Scientist: The target is an ACT domain-containing protein from Pseudonocardiaceae, possibly just one domain of it. The site spans helices, loops and a little strand.

Target sequence: MTSTLEAPADRRPARPAERDLVAQRGVTAHVSGGLDGTLRVVAMLRGRMYRVHDLTVEVRDGVVESRISATVSLTSAQADLLLERLRRMPAVVSADHG

Starting antibody Fv: VH: QVQLQQPGAELVKPGTSMKLSCKASGYTKTVQLDHWVKQRPGQGLEWIGMIFTRPGAAKYNENFKSKATLTVDKSSSTAYMQFSSLTSEDSAVYYCVRWVPNPTSGEYYNDYWGQGTTLTVSS VL: DIVLTQSPASLAVSLGQRATISCRASESHFYFAEAYYHWYQQKPGQPPKLLIFRTSNLASGIPVRFSGSGSRTDFTLTINPVEADDVATYYCHQYFQPPQTFGSGTKLEIK

HC and LC mark the binder's heavy and light chains, each numbered sequentially. What evidence do we have?

Colleague: Every structure and binding outcome here is computed, not measured.

Scientist: What does LC P98T, in CDR-L3, do?

Colleague: The starting design has no reliable pose, so the proline's contacts are unknown. The mutant is predicted to bind better and becomes the parent sequence. Threonine hydrogen-bonds to the backbone of target R88 through both its backbone and side chain, and rests against target P90. It probably helps by supplying hydrogen-bond donors, which proline lacks.

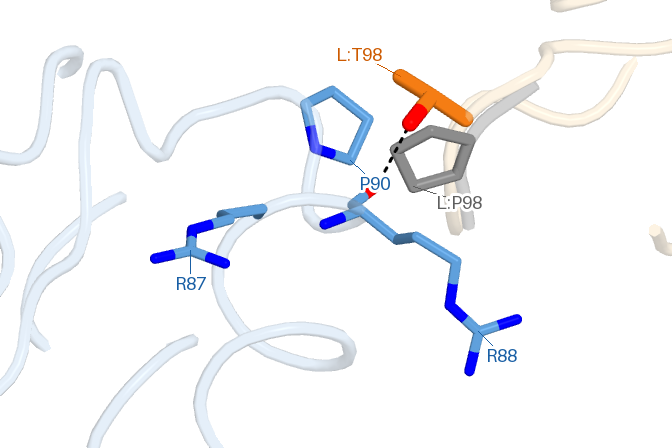
LC P98T near target R87, R88 and P90, with the old side chain gray, the new one orange and target residues blue. The close-ups each come from a single predicted structure, whose polar contacts are dashed; the discussion ignores those that don't recur across predictions.

Scientist: How about HC K59G/LC T98I?

Colleague: HC K59, in CDR-H2, hydrogen-bonds to the backbone of target R87, M89 and V92, while LC T98 holds target R88 and P90. Predicted binding is far worse, with no dependable pose. Both substitutions remove side chains that bond to the target's backbone, so either could be responsible.

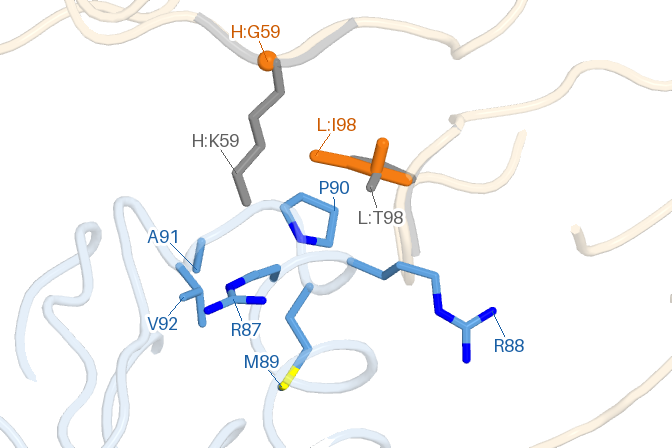
HC K59G/LC T98I overlaid on the parent pose, beside target R87 through V92.

Scientist: And HC G106S/HC N110D/LC F32L/LC F96Y?

Colleague: In CDR-H3, HC G106 grazes target G33 and D36, and HC N110 has no stable contact. LC F32, in CDR-L1, lies against target L39 and A43, and LC F96 engages target R40. Predicted binding is about unchanged, so the parent sequence stays. Neither new HC residue engages, the leucine only brushes target A43, and the tyrosine keeps the old contacts. Gains and losses elsewhere may balance things out.

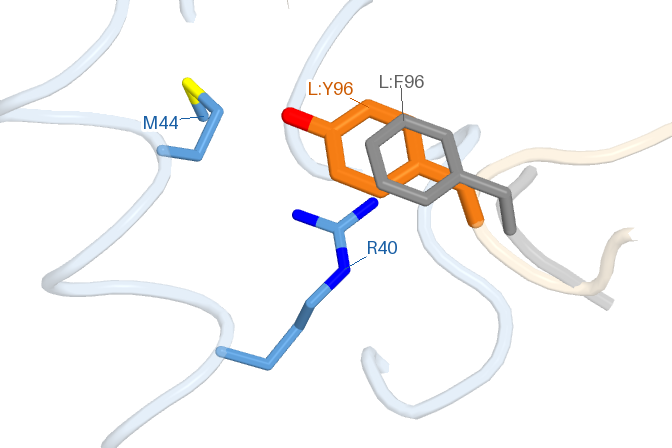
LC F96Y beside target R40 and M44.

Scientist: What happens with HC L33Q/LC Y36D?

Colleague: HC L33, in CDR-H1, makes no lasting contact, and LC Y36, in CDR-L1, leans on target R40. This mutant is predicted to bind better and is carried forward. Glutamine hydrogen-bonds to target S32, and aspartate forms a salt bridge with target R40. Together these plausibly outweigh the backbone hydrogen bonds that LC Y95 and F96 lose with that arginine.

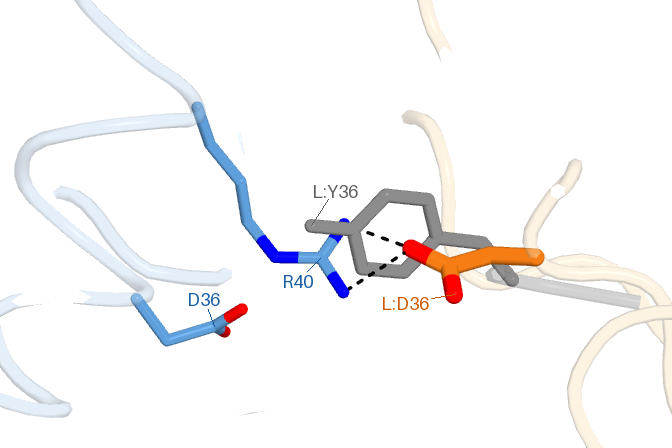
LC Y36D with target D36 and R40.

Scientist: What about HC N102F, in CDR-H3?

Colleague: The asparagine has no consistent partner. The mutant is predicted to bind about as well as the parent sequence, which stays. Phenylalanine reaches target G33, D36, R40 and A91, so the contacts don't explain the lack of gain.

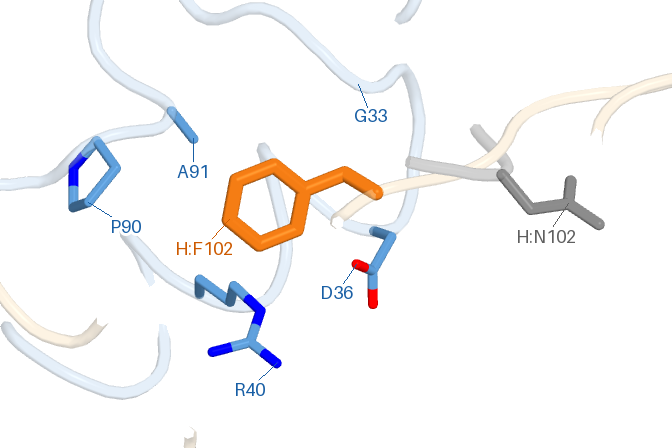
HC N102F among target G33, D36, R40, P90 and A91.

Scientist: And HC K59W/HC Y109D?

Colleague: HC K59 bonds to the backbone of target R87, M89 and V92, whereas HC Y109, in CDR-H3, has no regular contact. This pair is predicted to bind far worse and has no trustworthy pose. Tryptophan cannot reproduce lysine's flexible, charged tip, a likely cause, though the aspartate may contribute.

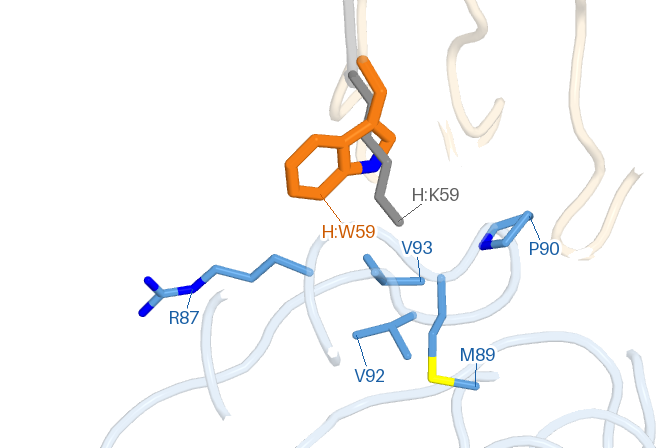
HC K59W near target R87, M89, P90, V92 and V93.

Scientist: How does HC M50D/HC F52T/HC G106M/LC T98V fare?

Colleague: In CDR-H2, HC M50 touches target P90, and HC F52 covers target S32, A91, V92 and V93. HC G106 is unengaged, and LC T98 bonds to target R88. The prediction is worse binding. Aspartate loses target P90, threonine keeps only target V93, and methionine adds no contact. Valine retains the backbone bonds but lacks the hydroxyl. Reduced nonpolar packing and lost hydrogen bonding may both matter.

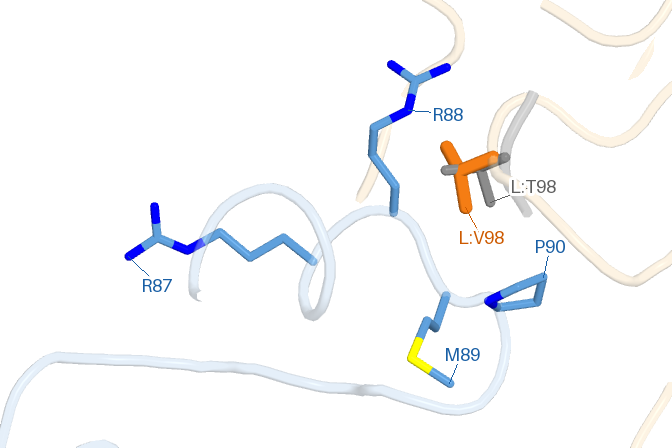
LC T98V beside target R87, R88, M89 and P90.

Scientist: What of LC F32D/LC Y95D?

Colleague: LC F32 sits against target R40 and A43, and LC Y95, in CDR-L3, against target P90. The mutant is predicted to bind worse. LC D32 disengages, and LC D95 only skims the proline. Short, charged side chains seem poor replacements for these rings, even near an arginine.

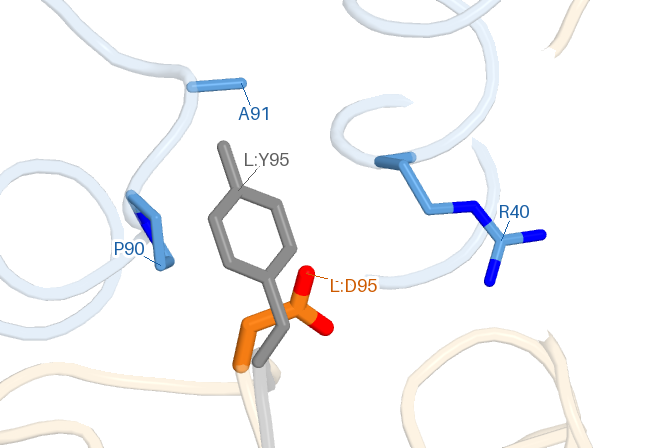
LC Y95D with target R40, P90 and A91.

Scientist: And HC T53P/HC P101D?

Colleague: Neither original residue, in CDR-H2 and CDR-H3 respectively, holds the target. Predicted binding stays level, and the pair is not kept. The proline remains unengaged, aspartate approaches the like-charged target D36, and HC R54 loses its salt bridge to target E65, apparently at little net cost.

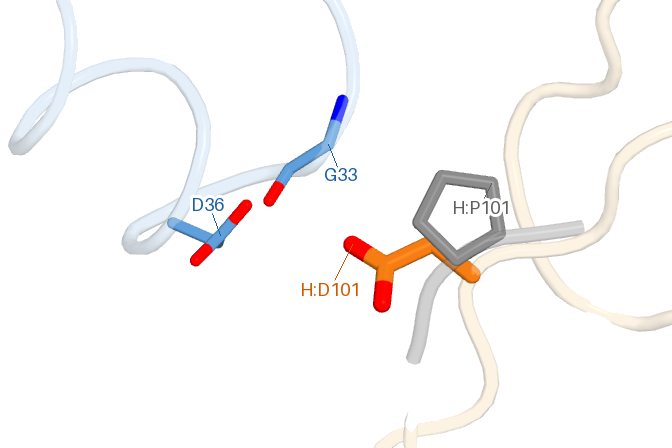
HC P101D near target G33 and D36.

Scientist: What does LC Y31L do alone?

Colleague: This CDR-L1 tyrosine rests on target G47. With leucine, the design is predicted to bind worse. The new side chain just grazes target R46, suggesting that in this parent sequence it cannot replace the ring's packing.

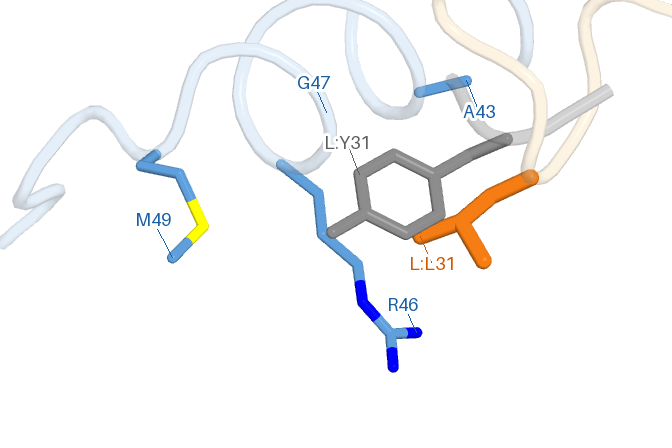
LC Y31L beside target A43, R46, G47 and M49.

Scientist: How about HC F52S/LC Y31P?

Colleague: HC F52 spans target S32 and A91 through V93, and LC Y31 meets target G47. Binding is predicted to be far worse, and no convincing pose emerges. Removing both rings probably strips packing from separate patches, and proline may also distort CDR-L1.

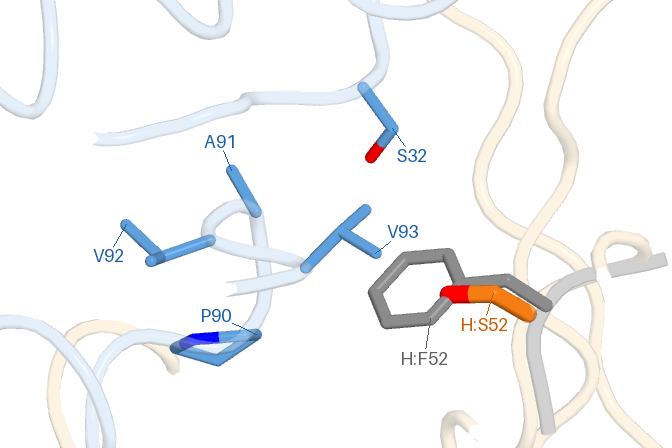
HC F52S with target S32, P90, A91, V92 and V93.

Scientist: And HC A57P/LC F30Y/LC Y31F/LC Y95L?

Colleague: HC A57, in CDR-H2, brushes target V93, and LC F30 has no firm contact. LC Y31 and Y95 touch target G47 and P90 respectively. This combination is predicted to bind worse. Proline changes little and LC Y30 gains target M44 and G47, but LC F31 disengages and LC L95 hardly reaches target P90. Those losses, plus the broken bond between HC Q33 and target S32, may outweigh the gain.

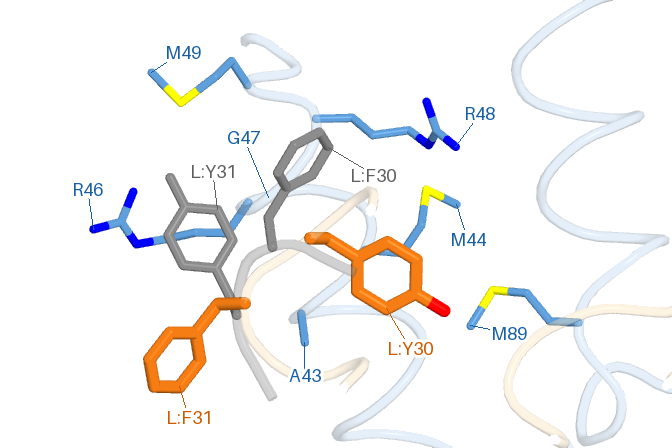
LC F30Y/LC Y31F near target A43, M44, R46, G47 and R48.

Scientist: What comes of HC T30K/HC R54K/LC Y31E/LC D36L?

Colleague: HC T30, in CDR-H1, skims target G62 and V63. HC R54 touches target V64 and pairs with target E65, LC Y31 meets target G47, and LC D36 pairs with target R40. The mutant is predicted to bind worse. HC K30 packs more closely and LC L36 lies against the arginine, but both salt bridges vanish and LC E31 finds no partner. Any of these losses could contribute.

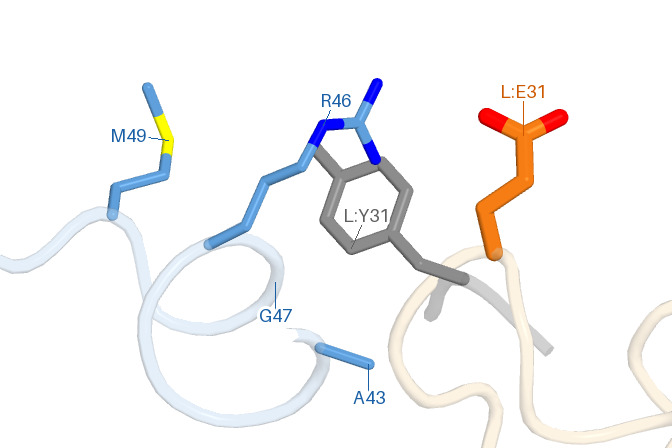
LC Y31E beside target A43, R46, G47 and M49.

Scientist: And HC R54S/HC N102F/HC P103K/HC T104L?

Colleague: HC R54 engages target V64 and E65. Among the CDR-H3 residues, only HC P103 even grazes the target, at G33 and D36. This mutant is predicted to bind better and becomes the parent sequence. Leucine settles against target L39, while the other new residues make only glancing contacts. That hydrophobic pairing may help, though it isn't isolated, and the salt bridge to target E65 appears dispensable.

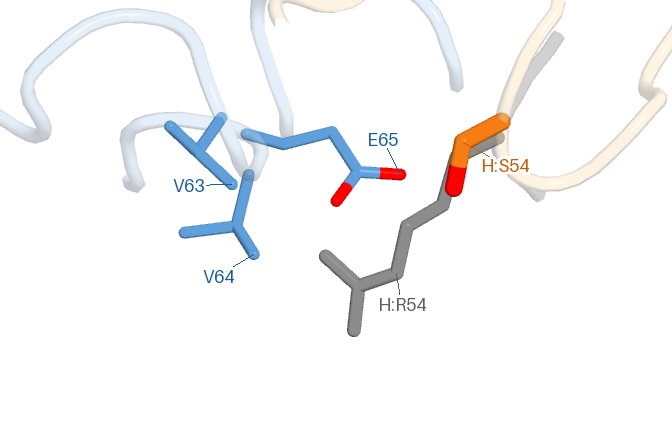
HC R54S near target V63, V64 and E65.

Scientist: What about HC P101D/LC Y31L?

Colleague: HC P101 has no persistent contact, while LC Y31 now lies across target A43, M44, G47 and R48. The pair is predicted to bind better and is kept. Aspartate stays unengaged, leucine fits against target R46 and G47, HC F102 gains target G33, and LC F30 gains target R48. Neither substitution belonged to an improved mutant earlier, so their value probably depends on the altered HC loops or on each other.

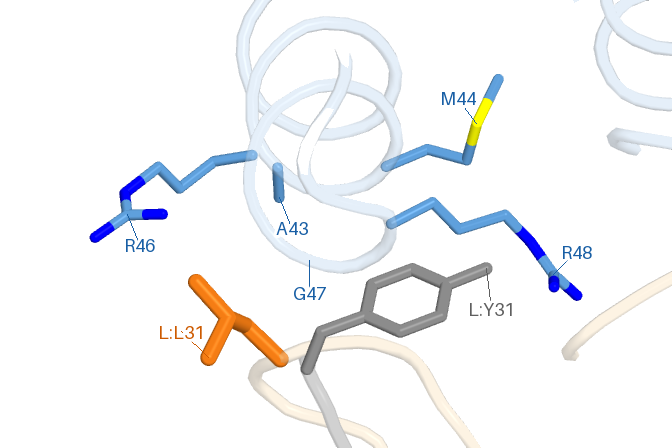
LC Y31L with target A43, M44, R46, G47 and R48.

Scientist: Which design is best overall?

Colleague: That one, which has a confidently modelled interface and is predicted to bind far better than the start: VH: QVQLQQPGAELVKPGTSMKLSCKASGYTKTVQQDHWVKQRPGQGLEWIGMIFTSPGAAKYNENFKSKATLTVDKSSSTAYMQFSSLTSEDSAVYYCVRWVDFKLSGEYYNDYWGQGTTLTVSS VL: DIVLTQSPASLAVSLGQRATISCRASESHFLFAEADYHWYQQKPGQPPKLLIFRTSNLASGIPVRFSGSGSRTDFTLTINPVEADDVATYYCHQYFQTPQTFGSGTKLEIK

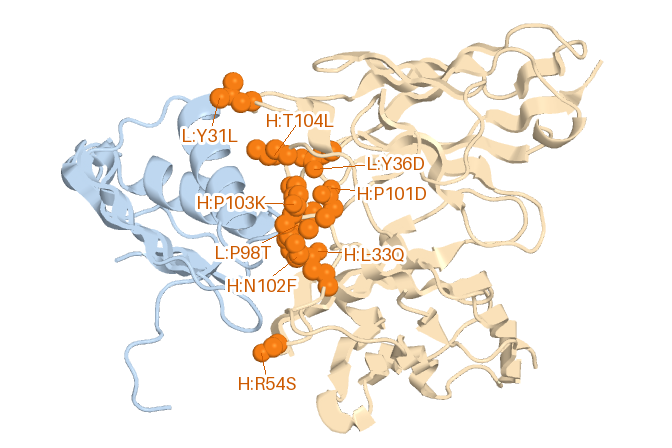
The final complex, with the target pale blue, the binder pale orange and side chains that differ from the start as orange spheres.

Scientist: So what does this target want from a binder?

Colleague: The predictions favor hydrogen-bond donors, HC K59 and LC T98, facing the target backbone between R87 and V92. Around target P90 through V93, they favor bulky packing from HC M50, HC F52 and LC Y95, with HC Q33 now bonding to the backbone of target P90. Target R40 suits the acidic LC D36 and backbone bonds from HC F102 and K103, while target L39 suits the hydrophobic HC L104.

They disfavor replacing those donors, shrinking HC F52, or putting acids at LC positions 31, 32 and 95, though this evidence comes from combined substitutions. LC position 31 seems to need packing near target G47, and whether tyrosine or leucine serves better depends on the rest of the binder.